# Fitting a nanobody to the helices of a UPF0342 protein

A histidine, able both to pack with its ring and to form hydrogen bonds, sits among hydrophobic and charged side chains on a helical surface of UPF0342 protein BM613_05245, from Alicyclobacillaceae. This protein is our target, and the binder is a nanobody.

Target sequence: MNPYDKAHELVRALRESEEFRAMKKAVEQVGSDEQAKRMILDFHMKQLEFERKRLLGEETSQQDQADLQKLYDVLQLHTAVRDYLRAEYQFGVIVQDIQKIIADALQEVTLDPQ

Starting nanobody: EVQLVESGGGLVQPGRSLTLSCAASGFIFSLNLMGWYRQAPGKQRELVAAIYSGVTEYADSVKGRFTISRDNAKNSIYLQMNSLRPEDTALYYCAAYNVFSRRFYWGQGTQVTVSS

Structure prediction before any mutation:
Amino acid sequence: MNPYDKAHELVRALRESEEFRAMKKAVEQVGSDEQAKRMILDFHMKQLEFERKRLLGEETSQQDQADLQKLYDVLQLHTAVRDYLRAEYQFGVIVQDIQKIIADALQEVTLDPQ
Amino acid sequence: EVQLVESGGGLVQPGRSLTLSCAASGFIFSLNLMGWYRQAPGKQRELVAAIYSGVTEYADSVKGRFTISRDNAKNSIYLQMNSLRPEDTALYYCAAYNVFSRRFYWGQGTQVTVSS
Repeated sequence: MNPYDKAHELVRALRESEEFRAMKKAVEQVGSDEQAKRMILDFHMKQLEFERKRLLGEETSQQDQADLQKLYDVLQLHTAVRDYLRAEYQFGVIVQDIQKIIADALQEVTLDPQ
Repeated sequence: EVQLVESGGGLVQPGRSLTLSCAASGFIFSLNLMGWYRQAPGKQRELVAAIYSGVTEYADSVKGRFTISRDNAKNSIYLQMNSLRPEDTALYYCAAYNVFSRRFYWGQGTQVTVSS
């Protein structure tokens, strides 16, 4: 079984998935709407800071998590931003699942398996 | 795997300009949120500028002086730094964040020193 051929088959399956199509449609709906793009960037910047704290072992509070949820709730009022963030999340689940399948196999051949 | 390599740092006089470059290699170029962080001696790293899908954000201390830009054909981002001040002296890091995998990547940094 040729892994390169199967990788191409995986990409074809991804492109035909409802999650990929929803993500592509959401990108098109945002289009050149600079306000929508800025709202998405602001949300990801807040997510990034939250994840940076976790990765560096810094304390995150219940208030930090609540603030991110409040922002997310406000963003649901903007149709294009709402649809984009939902599509992004759902497609991200598929990407993370595929990455874990690959990562589990790679761990078998590392010098310090965990 | 994403690798980030910064260049363009150096010693410059106050009021002068400098351009930093960061070349990215790896799988997910067009999906990454990219930006510049800096770390001054004895301080924590702080965000300087970020770019996602053509939209930019800046730290208040650099607004109007610094401009981030992205060249997808070269897999690179740039930081144009004008009107440099001694307070801008820091190690500048290129950073990328993959919003789908929620993974964060750093470069090794390039030193900017603003001194008479």

Every structure and every judgment about binding here comes from computation, not from experiment. Numbering is sequential along each chain.

At the start, the nanobody's Leu33 and Val99 touch that histidine, target His44. CDR2 lies against target Lys37, Arg38 and Leu41, while CDR3 sets Phe100 among target Met23, Glu88, Phe91, Gly92 and Val95. Each mutant is made from, and compared with, the parent sequence, meaning the best nanobody so far.

## A50W

Q: Ala50 in CDR2 touches target Met45. What happens with tryptophan there?

A: The mutation is predicted to be harmless but brings no gain, so it is dropped. Trp50 adds target Leu48, while binder Tyr52 loses its hydrogen bond to target Tyr84. Gains and losses may cancel.

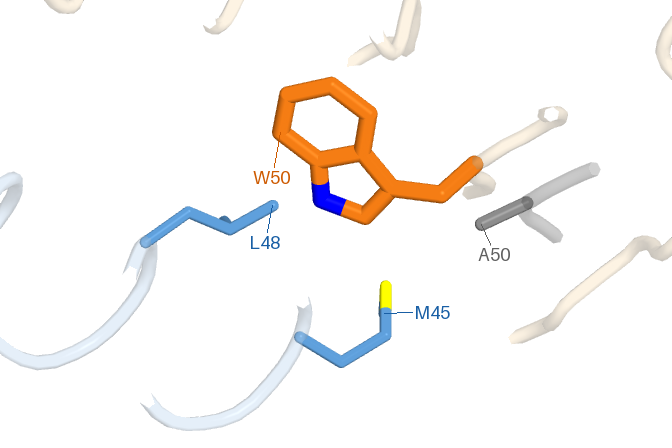
A50W beside target Met45 and Leu48, with the old side chain gray, the new one orange and target residues blue. Dashes in these pictures mark polar contacts in a single prediction; the text follows the consensus of the predictions, so the two can differ.

## N32A/Y97W

Q: Asn32 in CDR1 has no steady partner, and Tyr97 in CDR3 rests on target Leu48. How do alanine and tryptophan compare?

A: This mutant is superior by the score and becomes the parent sequence. Ala32 also lacks a partner, while Trp97 spans target Leu48 and Glu51. The broader ring may help, but neither mutation is tested alone.

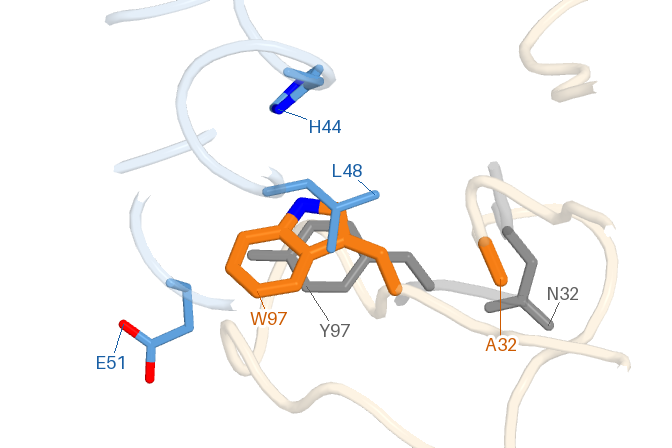
Y97W and N32A, with target His44, Leu48 and Glu51.

## V55T

Q: Val55 in CDR2 lies against target Lys37, Arg38 and Leu41. Does trading a methyl for a hydroxyl matter?

A: Predicted binding is about unchanged, and valine stays. Threonine keeps the same partners, probably because its shape is so similar.

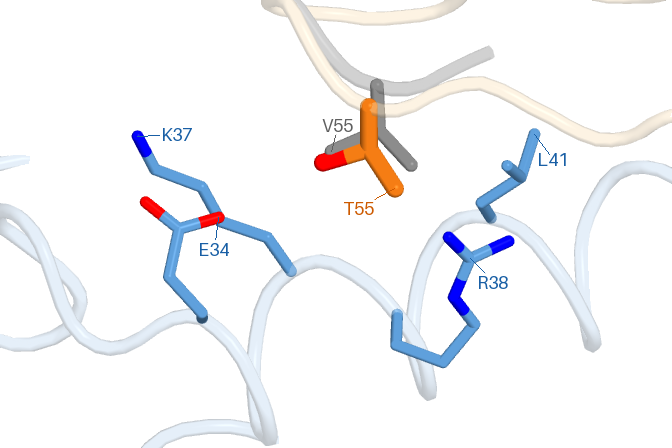
V55T, with target Glu34, Lys37, Arg38 and Leu41.

## L33I/V55F

Q: Leu33 in CDR1 touches target Leu41, His44 and Met45, and binder Val55 meets target Lys37, Arg38 and Leu41. What of isoleucine and phenylalanine?

A: The pair is predicted to weaken binding and is discarded. Phe55 adds target Glu34, but Ile33 keeps only target His44. Lost hydrophobic packing could be responsible, as could the bulky new ring.

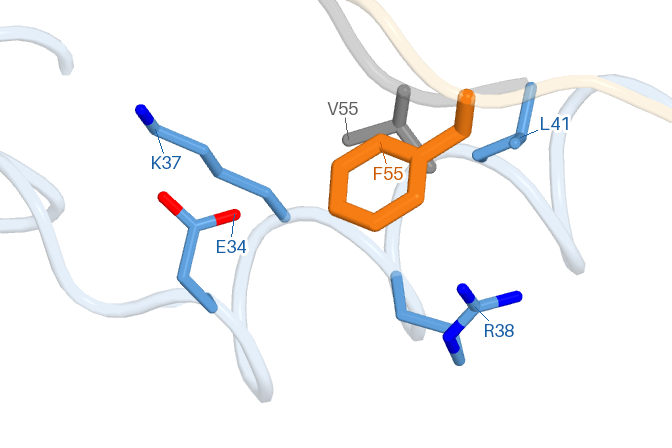
V55F, with target Glu34, Lys37, Arg38 and Leu41.

## Y52S/R102F

Q: Tyr52 in CDR2 touches target Ile40 and His44 and hydrogen-bonds to Tyr84 and Glu88. Arg102 in CDR3 leans on target Tyr89. Suppose they become serine and phenylalanine?

A: This is expected to hurt, so the parent sequence stands. Ser52 only grazes target Leu41, and Phe102 shifts to target Gln96. Both give up their old partners, so either could explain the decline.

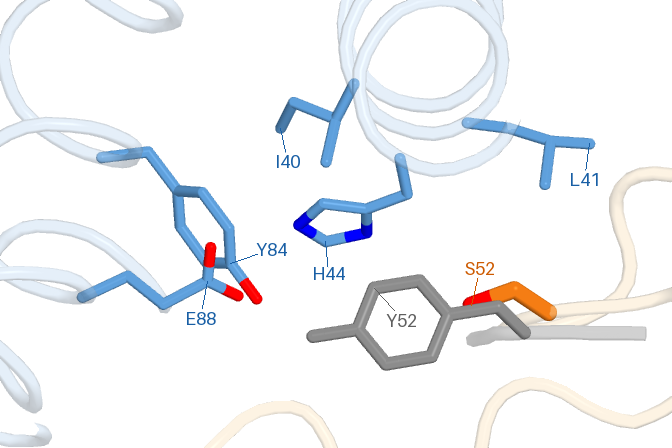
Y52S, with target Ile40, Leu41, His44, Tyr84 and Glu88.

## Y52L

Q: What if binder Tyr52, with those same contacts, becomes leucine instead?

A: The mutant is level by the score and is not kept. Leu52 settles against target Leu41, suggesting that hydrophobic packing can stand in for tyrosine's hydrogen bonds.

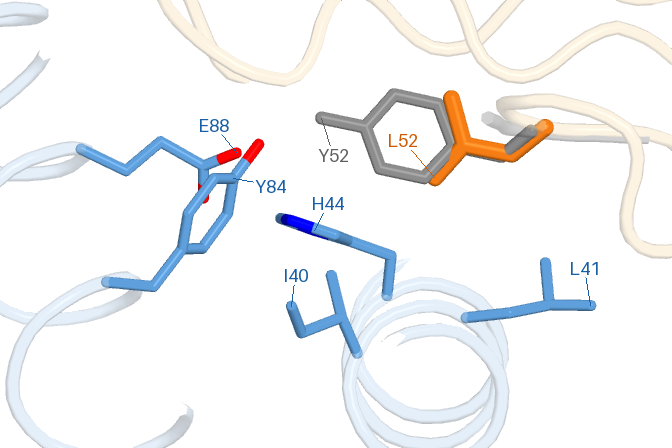
Y52L, with target Ile40, Leu41, His44, Tyr84 and Glu88.

## V99R

Q: Val99 in CDR3 touches target His44 and Glu88. How does arginine fare?

A: It is predicted to diminish binding, and valine remains. Arg99 gains a salt bridge to target Glu88 and a hydrogen bond to target Tyr84, but binder Tyr52 loses target His44 and Glu88. Disturbing a neighbor and partly burying a charge may cost more than the new bonds repay.

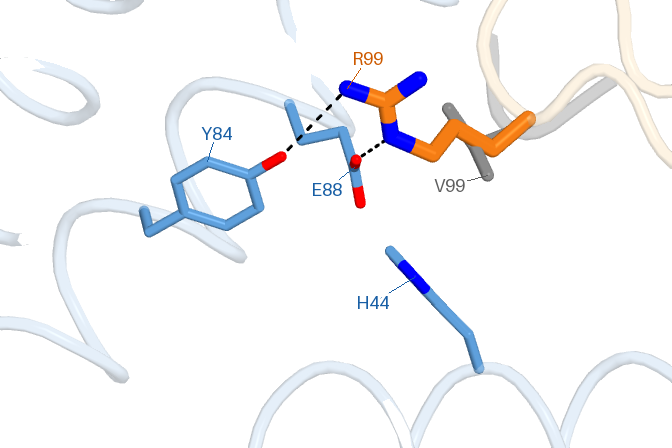
V99R, with target His44, Tyr84 and Glu88.

## E57R/F104A

Q: Glu57 in CDR2 sits near target Asp42, and Phe104 in CDR3 covers target Leu48 and Leu55. What do arginine and alanine do?

A: Together they are predicted to boost binding greatly, giving a new parent sequence. Arg57 forms a salt bridge with target Asp42 and touches Met45, although the target's positive Arg38 is close. Ala104 meets target Glu51, and framework Tyr37 gains target Leu48 and Glu49. Relief of repulsion between two acids may contribute, as may room for the framework to approach.

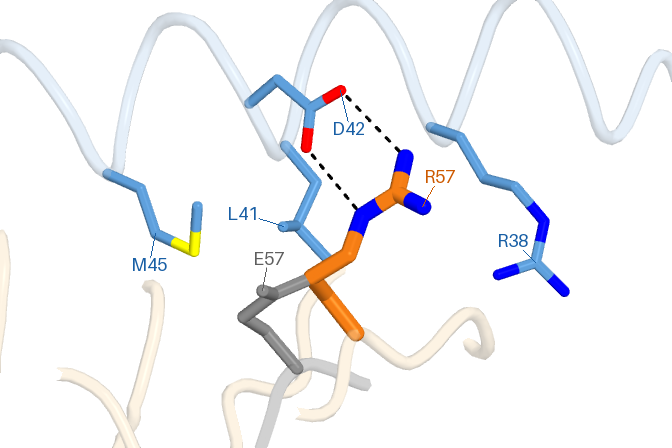
E57R, with target Arg38, Leu41, Asp42 and Met45.

## V99M/A104R

Q: Binder Val99 contacts target His44 and Glu88, and binder Ala104 contacts target Glu51. What about methionine and arginine?

A: The mutant is far inferior by the score and is set aside. Both positions keep their partners and Arg104 adds target Leu48, but binder Tyr37 loses that leucine and its hydrogen bond to target Glu49. Either longer side chain may crowd the interface.

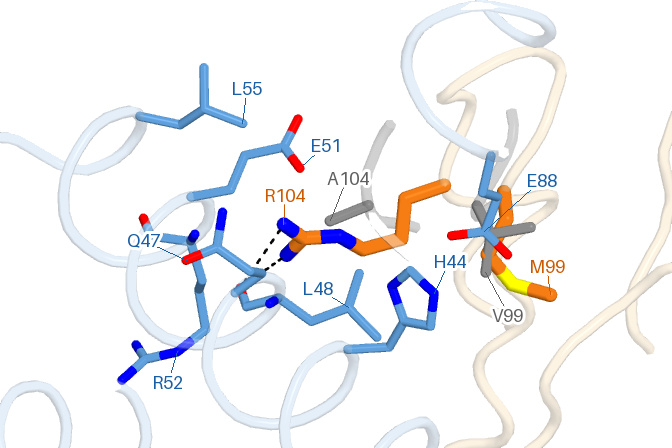
A104R and V99M, with target His44, Leu48, Glu51 and Glu88.

## R57M/S101L

Q: Binder Arg57 pairs with target Asp42, while Ser101 in CDR3 brushes target Gln96 and Gln99. How do methionine and leucine perform?

A: They are predicted to make little difference and are not adopted. Met57 rests on target Leu41 and Asp42, and Leu101 on both glutamines. Perhaps avoiding an acid at 57 matters more than the salt bridge, or the added packing compensates.

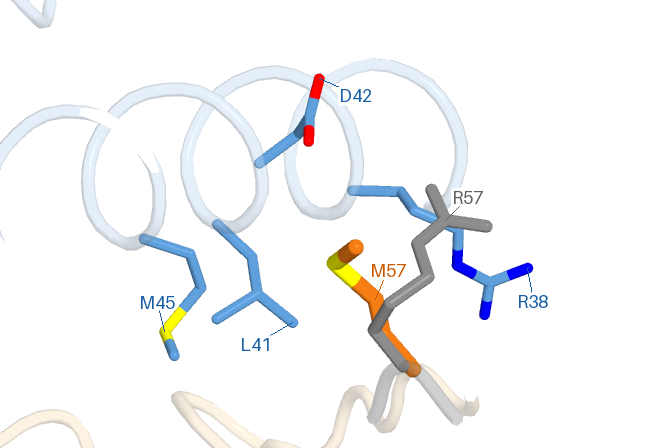
R57M, with target Arg38, Leu41, Asp42 and Met45.

## W97Y/V99I

Q: Binder Trp97 now covers target His44, Gln47, Leu48 and Glu51, while binder Val99 meets target His44 and Glu88. What follows from tyrosine and isoleucine?

A: The combination is predicted to be harmful and is dropped. Tyr97 misses target Glu51, Ile99 keeps valine's partners, and binder Tyr52 loses its packing against target Ile40, Leu41 and His44. Modest CDR3 changes seem to unsettle CDR2.

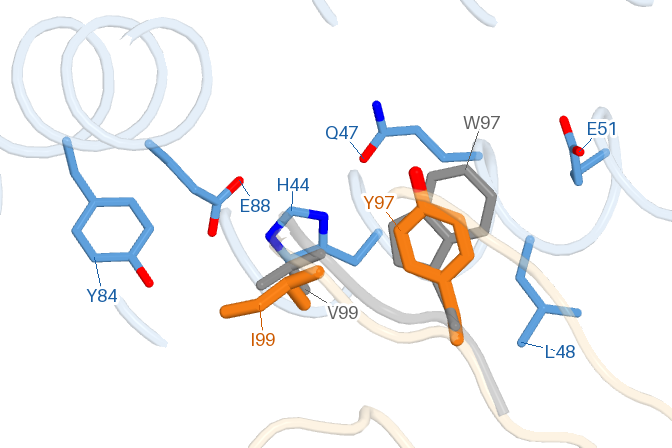
W97Y and V99I, with target His44, Gln47, Leu48, Glu51 and Glu88.

## T56N

Q: The backbone of Thr56 in CDR2 hydrogen-bonds to target Arg38. Does asparagine change anything?

A: It is expected neither to help nor to hurt, so threonine stays. Asn56 only skims target Arg38 and Leu41, but a new backbone hydrogen bond from binder Ser53 to target Lys37 may offset the loss.

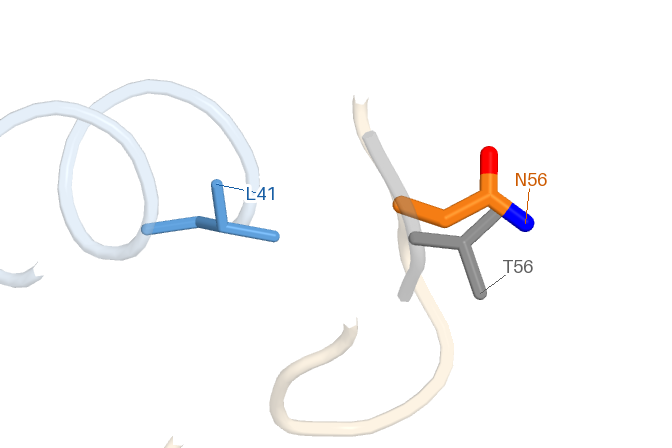
T56N, with target Leu41.

## I51R/W97Y

Q: Ile51 in CDR2 hardly reaches target Leu41, and binder Trp97 has its broad contact, including a hydrogen bond to target Gln47. What if they become arginine and tyrosine?

A: Predicted binding holds about steady, and the parent sequence is retained. Arg51 remains peripheral, while Tyr97 keeps the hydrogen bond but loses target Glu51. Tyrosine thus seems tolerable, casting suspicion on Ile99 in W97Y/V99I.

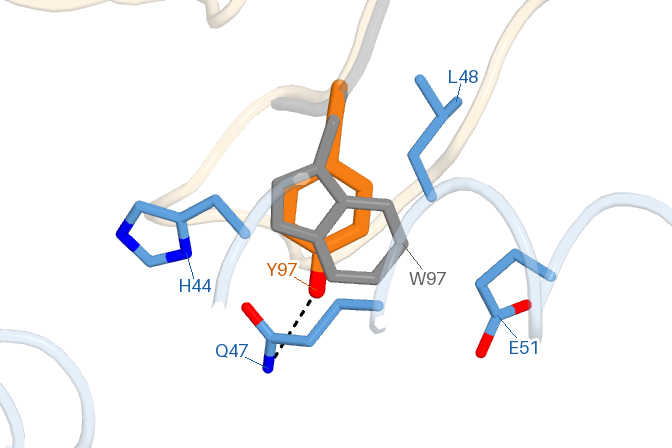
W97Y, with target His44, Gln47, Leu48 and Glu51.

## L33V

Q: Binder Leu33 touches target Leu41, His44 and Met45. What does shortening it to valine do?

A: The mutation is predicted to strengthen binding and is carried forward. Val33 keeps target His44 and Met45. Binder Tyr37, Ala50 and Ser53 gain target Met45, Leu41 and Lys37 respectively, though binder Leu47 and Tyr52 lose some packing. A smaller side chain may let the surfaces settle differently.

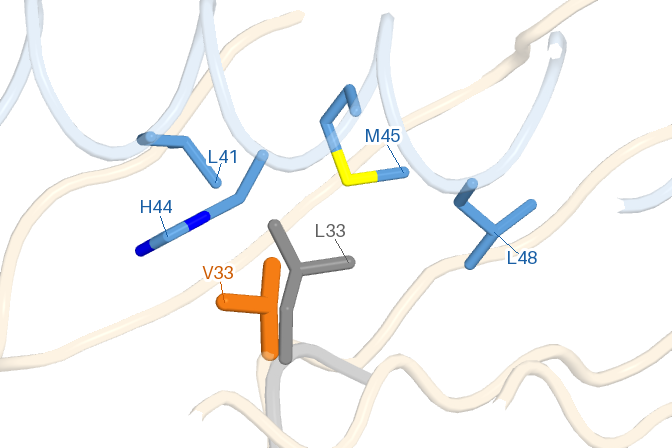
L33V, with target Leu41, His44, Met45 and Leu48.

## A96Y

Q: Ala96 in CDR3 makes glancing contact with target Leu48. How does tyrosine do?

A: It is expected to hurt badly, so alanine stays. Tyr96 finds no steady partner, and binder Val33 and Arg45 lose target Met45 and Arg52 respectively. The ring may distort the loop's base, though the contacts hardly explain so large a decline.

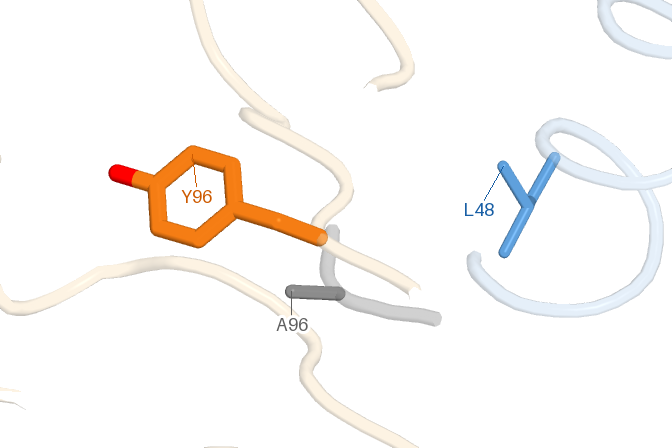
A96Y, with target Leu48.

## S53E/R102V

Q: Ser53 in CDR2 makes a backbone hydrogen bond to target Lys37, and binder Arg102 lies on target Tyr89. What happens with glutamate and valine?

A: The pair is predicted to diminish binding sharply and is rejected. Glu53 scarcely reaches target Lys37 despite their opposite charges, and Val102 merely brushes target Gln96. Either lost contact could matter.

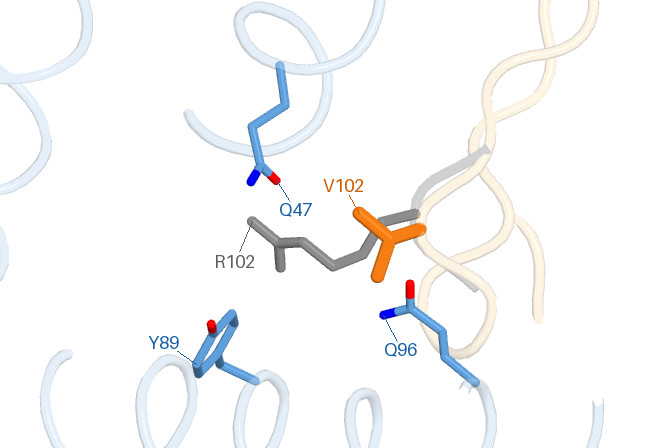
R102V, with target Gln47, Tyr89 and Gln96.

## What this target wants

The best design overall carries N32A/L33V/E57R/Y97W/F104A. It is far superior to the start by the score, and its interface is predicted with confidence.

Final nanobody: EVQLVESGGGLVQPGRSLTLSCAASGFIFSLAVMGWYRQAPGKQRELVAAIYSGVTRYADSVKGRFTISRDNAKNSIYLQMNSLRPEDTALYYCAAWNVFSRRAYWGQGTQVTVSS

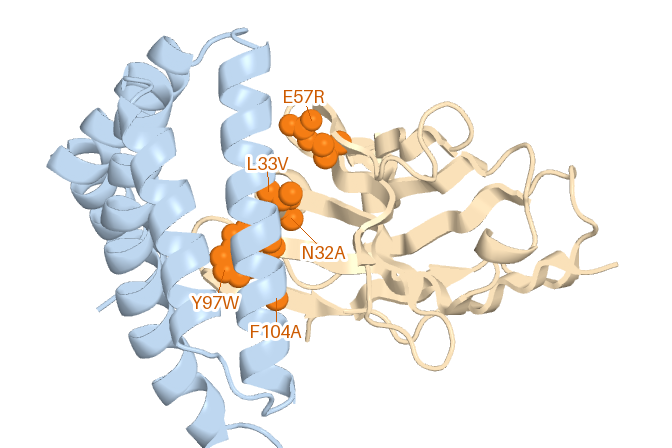
The final complex, with the target pale blue, the binder pale orange and side chains that differ from the start as orange spheres.

The predictions favor close packing over target Leu41, His44, Met45 and Leu48, supplied by binder Val33, Tyr37, Ala50 and an aromatic residue at 97. Binder Phe100 covers the patch around target Phe91 and Val95, although no mutant tests it. Opposite target Asp42, arginine or methionine at binder position 57 appears preferable to glutamate, and alanine seems to suit 104, both judgments resting on paired mutations. Binder position 52 accepts tyrosine or leucine, and 55 valine or threonine.

The predictions also favor keeping binder Ala96 and Val99 small and, less certainly, leaving Ser53 and Arg102 alone. They argue against adding bulk or charge merely because a partner lies nearby, since a new contact on these helices can cost a neighbor its own.